Fitting a nanobody to an archaeal helix-turn-helix regulator

How does a binder grip a surface where greasy side chains lie among long, charged ones? This site, on a helix-turn-helix transcriptional regulator from a Euryarchaeota archaeon, mixes hydrophobic groups that favor burial with lysine and arginine, whose tips need water or a polar partner. Beside them runs a loop containing two prolines, which have no backbone NH to donate.

The target sequence: MATRKAHATARRASGIGLPDSPEGSNGCQVGDLFHLLGKTHVLDILHVFTGEGSGPRRFVELQAQLSMSPNTLSDRLKDLVGAGLLSRTAYNEIPPRVDYEATAKAVDLQPVFLTLREWAEKHNLKPEPPKVVVAAG

The starting nanobody: QVQLQESGGGLVQAGGSLRLSCAASGNTSGINSMGWYRQAPGKEREFVAGIRDGRTKYADSVKGRFTISRDNAKNTVYLQMNSLKPEDTAVYYCAAWDGSYGPPYWGQGTQVTVSS

Computed backbone of the complex, before any changes:
Amino acid sequence: MATRKAHATARRASGIGLPDSPEGSNGCQVGDLFHLLGKTHVLDILHVFTGEGSGPRRFVELQAQLSMSPNTLSDRLKDLVGAGLLSRTAYNEIPPRVDYEATAKAVDLQPVFLTLREWAEKHNLKPEPPKVVVAAG
Amino acid sequence: QVQLQESGGGLVQAGGSLRLSCAASGNTSGINSMGWYRQAPGKEREFVAGIRDGRTKYADSVKGRFTISRDNAKNTVYLQMNSLKPEDTAVYYCAAWDGSYGPPYWGQGTQVTVSS
């Protein structure tokens, strides 16, 4: 399903690691990952846990650090715990204490994020320059 | 979704008493803990008292003067406030925890004013 467009209508170059068959969703784990990572603020949250000063965080600490609405943060934490990228530990305290922490599964994403960061430092998301056609040539 | 409604606030002279109530409605089956916070003008909201499975905890500033209790059949928590001081003047907020991913549920608050 290659598109032969001369510029920014994104062509899907072979070898970028995307699955070939989206109808085979039972085996399409990369698509599920991209869907999760594309949700508002998910990458921001994961960065807290996989970056400098990693370790458990409470809801209010994440909210203050990320300046997110409580409803959005709650939904994203539920998504991340449901995907196994964060663990949630509820302590039997008064008032209740809940800690969130990156799992080993989330830590295994660090090389992927480092590669993406390297790409972003080297490139940008701007159109390719127009080709110059030289008639004598 | 849980709604919390506080009542029982008002104006009282120092040394007096008030009883606050907080009724929970909506999807209350998962509520495992309830409590009270307060916020005085210009200050951050602070924990006052909490209750879970019959266990209670109090802020040092209110120990011996305030008593929290819960009627599980009515999903209602109470705060008996005795020997009130002007320093207890604040908006009092009810909170409930259901073990979910978000912050606790909060009521709209009820004003308690203790005159000297």

Numbering runs sequentially along each chain, without an antibody scheme. At the outset, the binder's CDR3 loop lies against the target's helices and strands, around Phe59, Lys78, Arg88 and Tyr100. CDR1, CDR2, the framework's Phe47 and CDR3's Trp97 meet the target loop from Asn92 to Pro96. Every structure and binding outcome here is a computer prediction, not a measurement. Each mutant is made from the current lead, initially the starting nanobody, and compared with it.

1. What happens when we change the binder's proline 103 to isoleucine, in CDR3, where the ring rests on the target's Phe59 and Pro70? Predicted affinity increases, and this mutant becomes the current lead. Ile103 keeps Phe59 and trades Pro70 for Ser74. Elsewhere, the binder's Arg52 and Lys57 gain hydrogen bonds to the target backbone at Tyr91 and Ile94, while its Gly99 and Gly102 lose theirs to Arg88 and Ser74. Removing proline's constraint may let the binder settle differently, so the benefit need not be local.

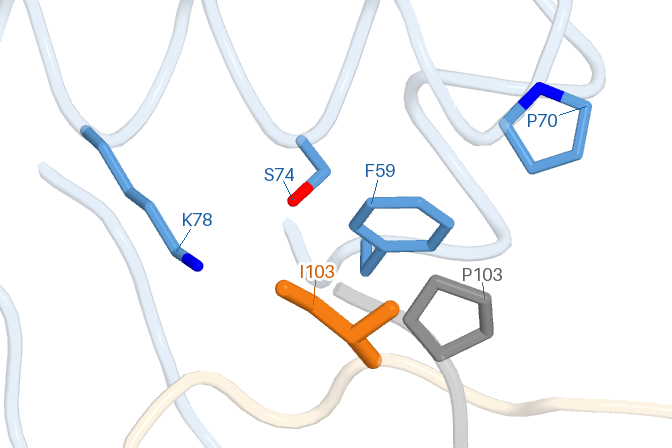
Proline 103 to isoleucine near the target's Phe59, Pro70, Ser74 and Lys78, with the old side chain gray, the new one orange and target residues blue. Dashes in these pictures mark polar contacts in a single prediction; some don't hold up in repeat predictions, and the text doesn't count them.

2. The binder's Gly50, in CDR2, only grazes the target's Ile94, so what follows from glycine 50 to glutamate? The predicted loss is large, and the lead stands. No reliable bound arrangement emerges, leaving no new contacts to inspect. Perhaps a side chain has no room here, or its charge is costly to bury.

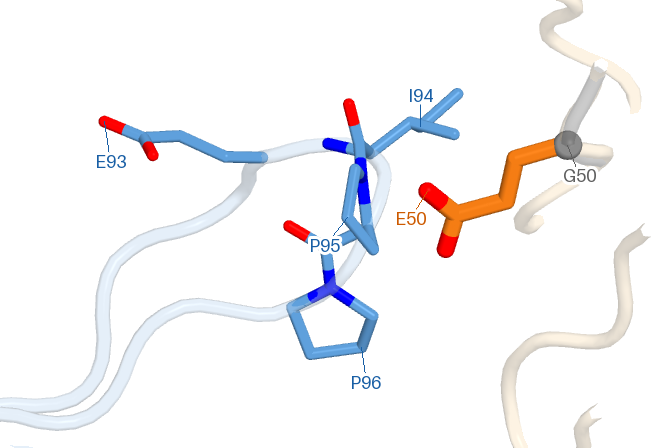
Glycine 50 to glutamate, overlaid on the lead's pose beside the target's Glu93, Ile94, Pro95 and Pro96.

3. In CDR1, the binder's Ser33 sits against the target's Pro96; how does serine 33 to tyrosine fare? It is expected to hurt, and serine stays. Tyr33 touches more of the target, reaching Ile94 and Pro95 as well as Pro96. Aromatic rings often pair well with proline, but this one may crowd a loop that already fits closely.

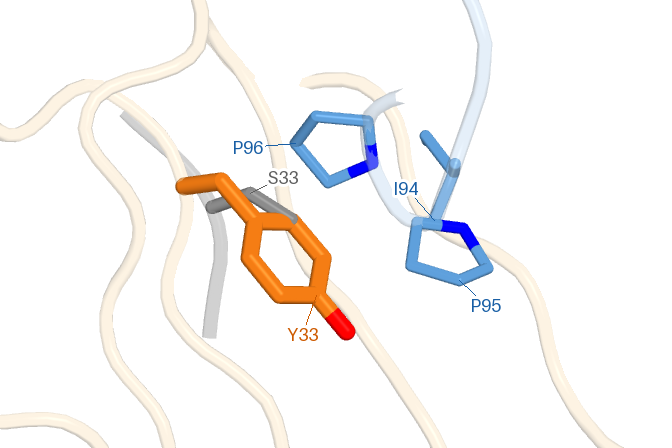
Serine 33 to tyrosine, with the target's Ile94, Pro95 and Pro96.

4. The binder's Tyr101, in CDR3, now lies against the target's Lys78 and Arg88, hydrogen-bonds to Arg88, and makes a backbone hydrogen bond to the target's Tyr100. What does tyrosine 101 to tryptophan do? This mutant is superior by the score and takes over as the current lead, carrying Ile103 with it. Trp101 gives up the bond to Arg88 but keeps the other contacts and adds packing against Val81 and Tyr100. The broader ring probably covers more of the surface formed by these residues and the hydrocarbon stems of the lysine and arginine.

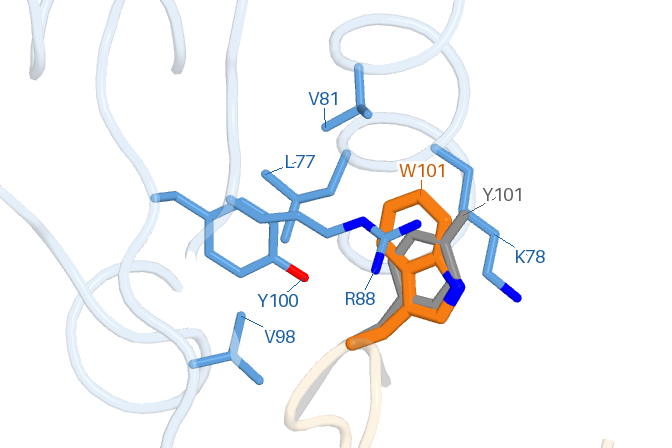
Tyrosine 101 to tryptophan among the target's Leu77, Lys78, Val81, Arg88, Val98 and Tyr100.

5. What about isoleucine 103 to tryptophan, where the binder's side chain touches the target's Phe59 and Ser74? Predicted affinity decreases, so Ile103 remains. Trp103 keeps both contacts and extends to Leu77 and Lys78, while the binder's Arg55 loses its packing on the target's Ile94. The wide, rigid ring may shift the binder at a cost elsewhere, although the contacts do not settle the matter.

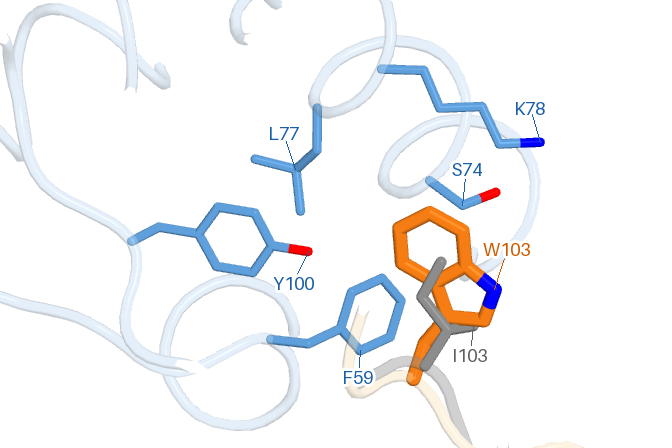
Isoleucine 103 to tryptophan, with the target's Phe59, Ser74, Leu77, Lys78 and Tyr100.

6. The binder's Ile51, in CDR2, hardly reaches the target's Ile94; what comes of isoleucine 51 to tyrosine? Predicted affinity is essentially unchanged, and the lead is kept. Tyr51 is just as marginal a neighbor of Ile94, which suggests that this side chain points away from the interface.

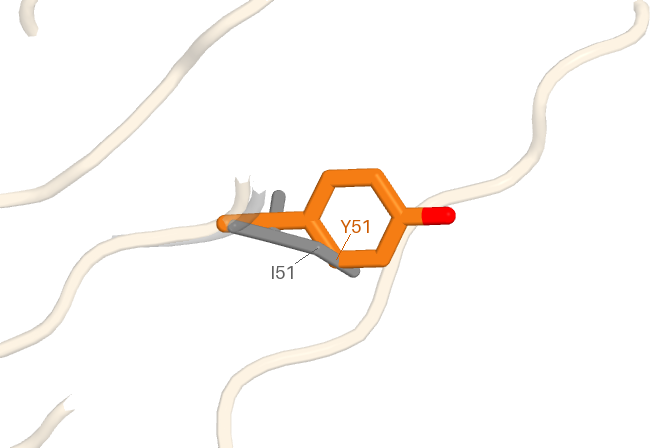
Isoleucine 51 to tyrosine, with no target residue near enough to draw.

7. Arg52, in the binder's CDR2, hydrogen-bonds to the target backbone at Tyr91 and Glu93 and leans on Ile94 and Pro96. How does the design respond to arginine 52 to asparagine? The two are about level by the score, and arginine stays. Asn52 keeps the Ile94 contact and hydrogen-bonds to the target's Asn92 instead. That bond may compensate, or these polar contacts may be worth little more than the bonds to water they replace.

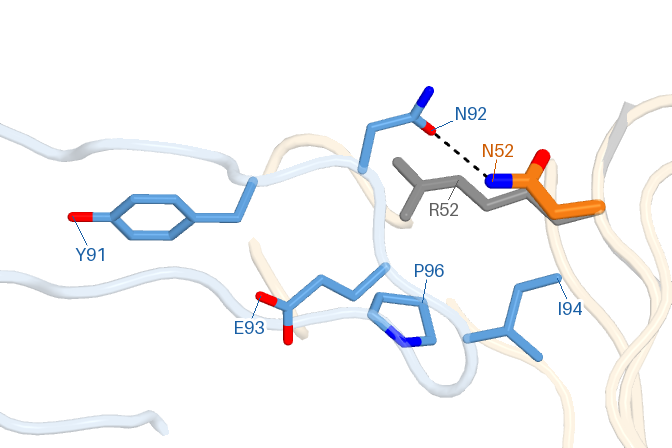
Arginine 52 to asparagine beside the target's Tyr91, Asn92, Glu93, Ile94 and Pro96.

8. What is the effect of threonine 56 to alanine, at a CDR2 position that merely brushes the target's Ile94? There is no clear predicted gain or loss, and the replacement is not kept. Ala56 also just brushes Ile94, and the binder's Arg52 slips off the target's Pro96. Neither that contact nor the threonine hydroxyl seems to contribute much.

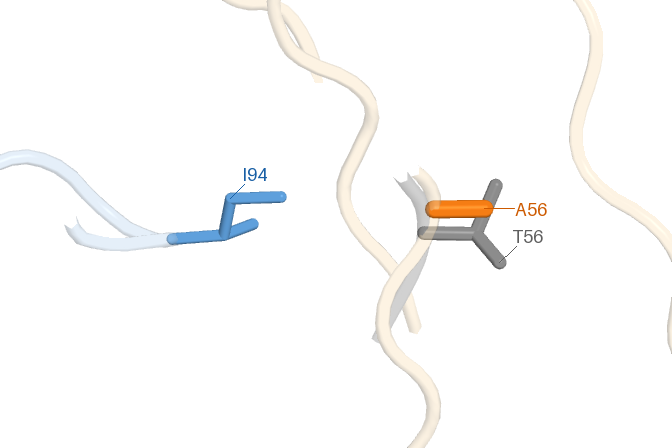
Threonine 56 to alanine, with the target's Ile94.

9. The binder's Gly99, in CDR3, lies at the edge of contact with the target's Ala90, Pro96 and Val98; what does glycine 99 to arginine bring? Predicted affinity decreases sharply, and glycine stays. Arg99 finds no consistent partner on the target. The loop may need a backbone shape that glycine adopts easily, and a positive charge near the target's Arg88 could add to the cost.

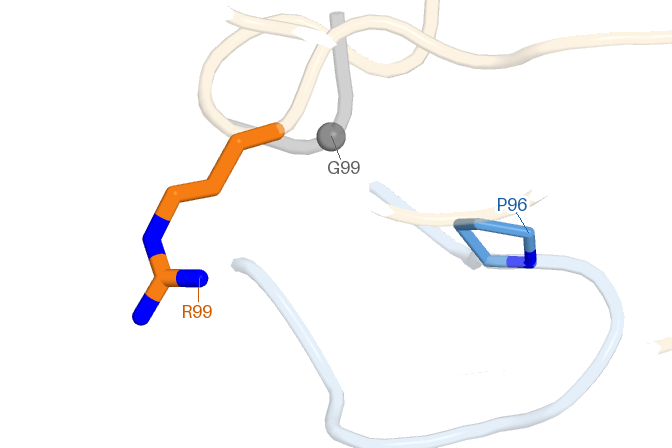
Glycine 99 to arginine, with the target's Pro96.

10. Back at the binder's Gly50, with its faint touch on the target's Ile94, what happens with glycine 50 to glutamine? This mutant is far inferior by the score and is set aside. The model cannot place it on the target with confidence. Glutamine is roughly glutamate's size but neutral, so negative charge alone is unlikely to explain the earlier result.

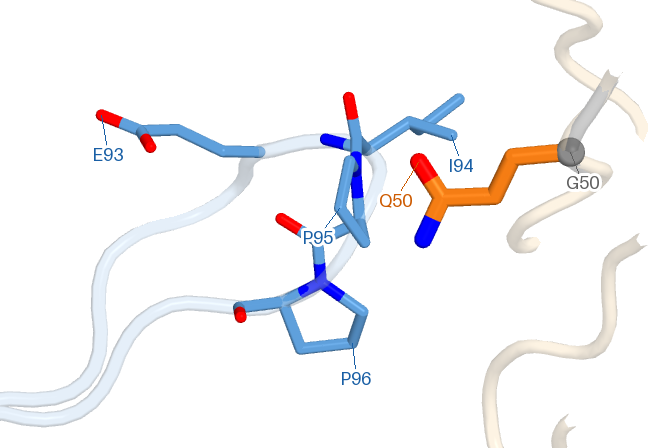
Glycine 50 to glutamine, superimposed on the lead's pose with the target's Glu93 through Pro96.

11. The binder's Arg55, in CDR2, hydrogen-bonds to the target's Asn92 and rests on Ile94; where does arginine 55 to glutamine leave us? It is expected neither to help nor to hurt, so the lead is unchanged. Gln55 loses the hydrogen bond and scarcely meets Ile94. The arginine's contacts probably sit at the wet rim of the interface, where they earn little.

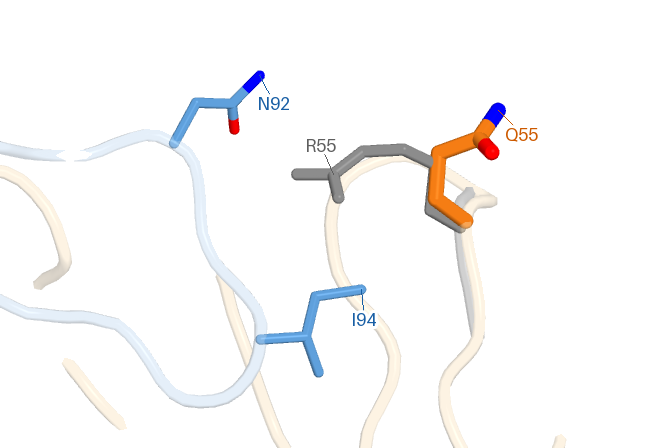
Arginine 55 to glutamine near the target's Asn92 and Ile94.

12. The binder's Trp101 lies against the target's Lys78, Val81, Arg88 and Tyr100, with a backbone hydrogen bond to the last. What should we expect from tryptophan 101 to glutamate? The result is a severe predicted loss, and tryptophan stays. No dependable complex is modelled, despite two positive neighbors that might have offered salt bridges. Taken with the tyrosine comparison, this suggests that the pocket rewards broad ring packing over charge pairing.

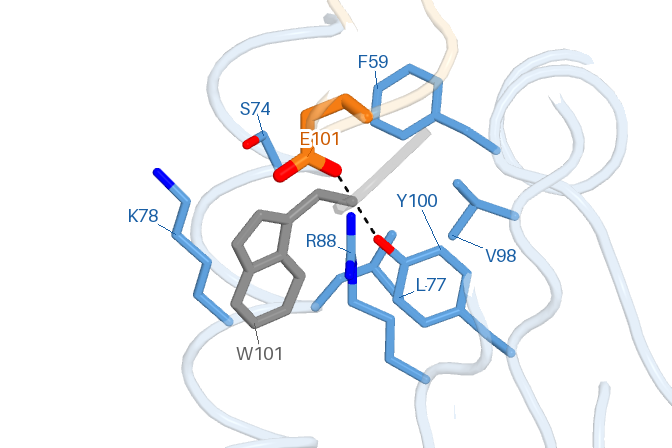
Tryptophan 101 to glutamate among the target's Phe59, Ser74, Leu77, Lys78, Arg88, Val98 and Tyr100.

13. How does glycine 50 to lysine fare, given that the binder's glycine just skims the target's Ile94 and that Glu93 is nearby? It is expected to hurt badly, and the lead stands. The binder's placement is again uncertain. Negative, neutral and positive side chains now give the same outcome, which points toward a shortage of space or the cost of burying a polar group.

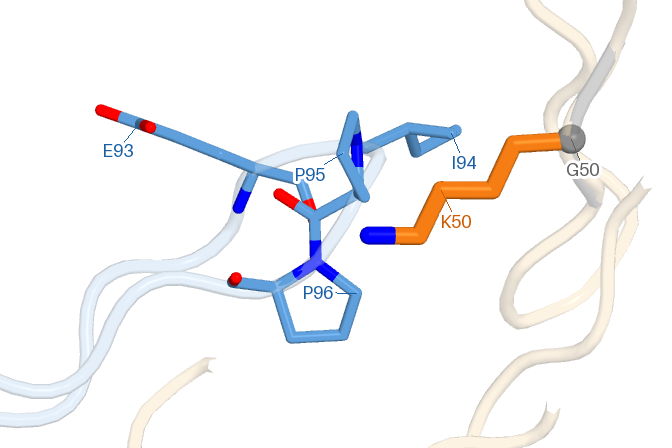
Glycine 50 to lysine, laid over the lead's pose next to the target's Glu93 through Pro96.

14. The binder's Ser100, in CDR3, hydrogen-bonds through its backbone to the target's Arg88; what does serine 100 to glycine change? Predicted affinity holds about steady, and serine is retained. Gly100 makes the same bond. A main-chain interaction needs no particular side chain, which probably explains why the hydroxyl can go.

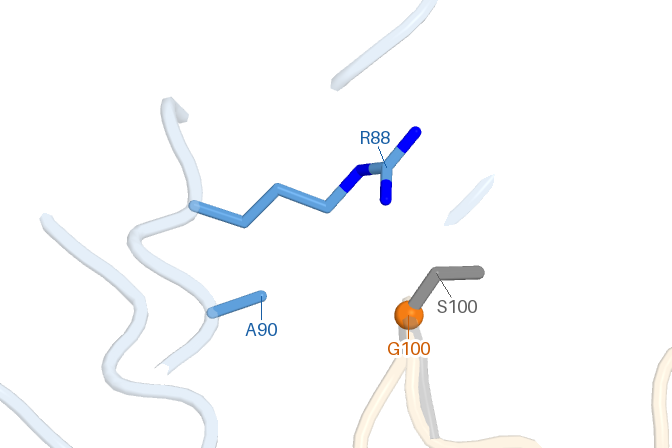
Serine 100 to glycine, with the target's Arg88 and Ala90.

15. What of isoleucine 51 to serine, at the binder position that lies almost out of reach of the target's Ile94? The score puts it on a par with the lead, which stays. Ser51 remains peripheral, though the binder's Phe47 picks up a contact with Ile94. With both a larger and a smaller residue tolerated, this side chain appears to matter little for predicted binding.

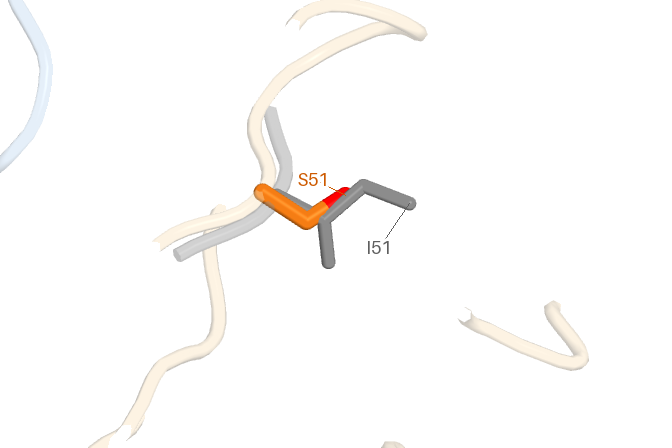
Isoleucine 51 to serine, with no target residue within drawing range.

16. And glycine 50 to leucine, which puts a hydrophobic group where the binder only glances off the target's Ile94? Predicted affinity decreases steeply, so Gly50 remains. Once more there is no trustworthy docked structure. Since a nonpolar side chain fares like the three polar ones, the simplest inference is that the target's loop needs the space that glycine leaves open.

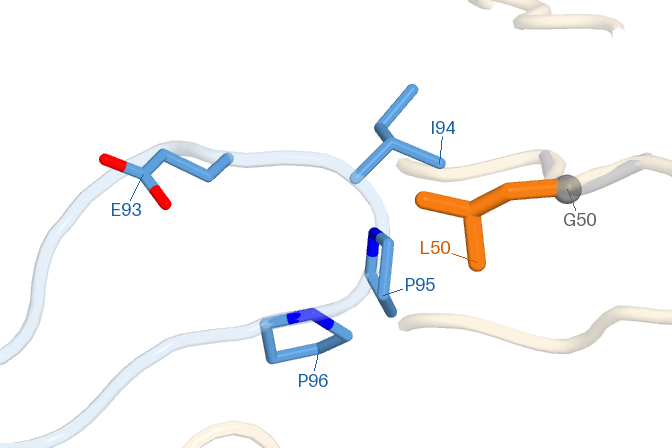
Glycine 50 to leucine, placed on the lead's pose alongside the target's Glu93 through Pro96.

17. The binder's Gly102, in CDR3, makes only slight contact with the target's Phe59 and Val98; what results from glycine 102 to leucine? A large predicted loss follows, and the replacement is dropped. Leu102 packs against the target's Pro96 and Val98, but the neighboring Trp101 loses both its packing and its backbone hydrogen bond with the target's Tyr100, bonding to Arg88 instead. The added side chain seems to lever the tryptophan out of its seat.

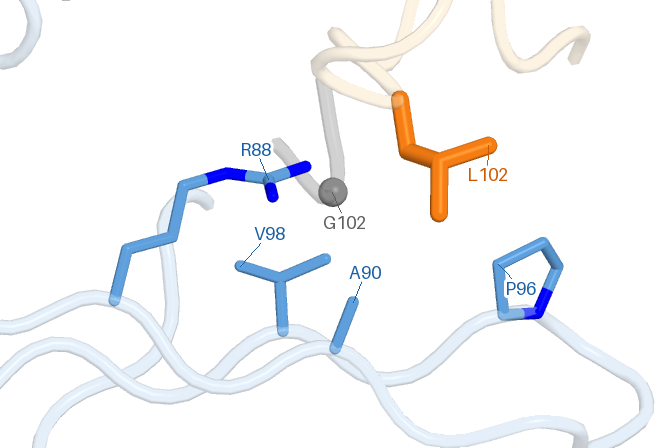
Glycine 102 to leucine among the target's Arg88, Ala90, Pro96 and Val98.

18. With the binder's Ile103 resting on the target's Phe59 and Ser74, what does isoleucine 103 to arginine do? Predicted affinity barely moves, and isoleucine stays. Arg103 keeps Phe59, exchanges Ser74 for Pro70 and Asn71, and hydrogen-bonds to Asn71. Its flexible stem can presumably cover Phe59 while the charged tip reaches polar surroundings, an adjustment that tryptophan's ring cannot easily make.

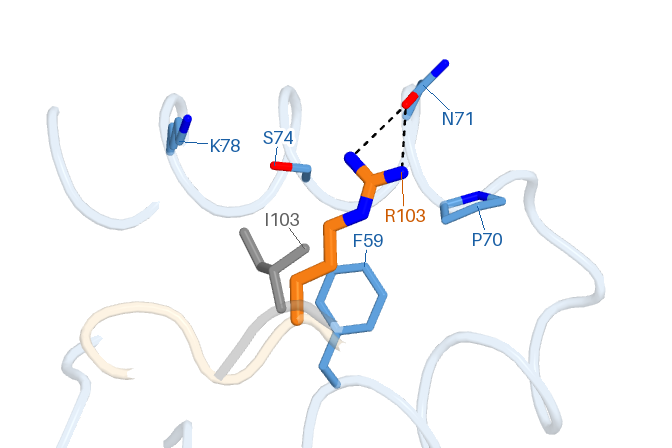
Isoleucine 103 to arginine, with the target's Phe59, Pro70, Asn71, Ser74 and Lys78.

The best design overall carries two replacements, proline 103 to isoleucine and tyrosine 101 to tryptophan. It shows a large predicted gain over the start, and its interface is modelled with confidence.

The final nanobody: QVQLQESGGGLVQAGGSLRLSCAASGNTSGINSMGWYRQAPGKEREFVAGIRDGRTKYADSVKGRFTISRDNAKNTVYLQMNSLKPEDTAVYYCAAWDGSWGIPYWGQGTQVTVSS

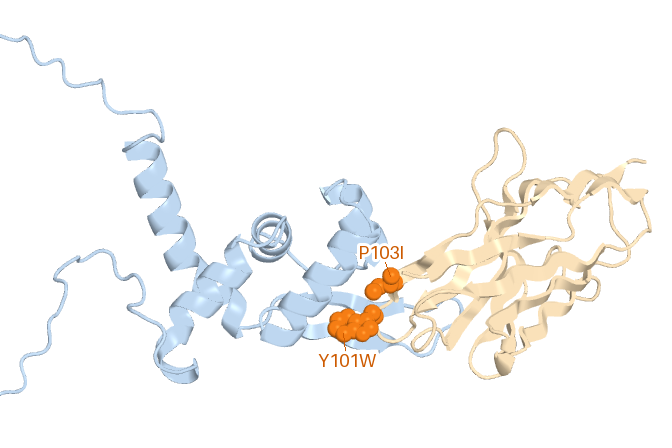
The whole final complex, with the target pale blue, the binder pale orange and the side chains that differ from the start as orange spheres.

So what does this target want from a binder? The predictions favor a broad aromatic at binder position 101, tryptophan over tyrosine, lying against the target's Lys78, Val81, Arg88 and Tyr100. Backbone hydrogen bonds from binder positions 100 and 101 to the target's Arg88 and Tyr100 accompany it. At binder position 103, they favor isoleucine or arginine against the target's Phe59, ahead of proline or tryptophan.

Around the target's Ile94, Pro95 and Pro96, the predictions favor leaving room, with glycine at binder position 50 and serine rather than tyrosine at 33. The binder's Phe47, Lys57 and Trp97 also contact that loop, and its Pro104 meets the target's Phe59 and Val60, but their importance is untested. Binder positions 51, 52, 55 and 56, and the side chain at 100, tolerate the replacements tried.

The predictions argue against glutamate at binder position 101 and against long or bulky side chains in place of the binder's Gly50, Gly99 and Gly102. Those glycines hardly touch the target, yet the space or backbone freedom they provide appears to let their neighbors fit.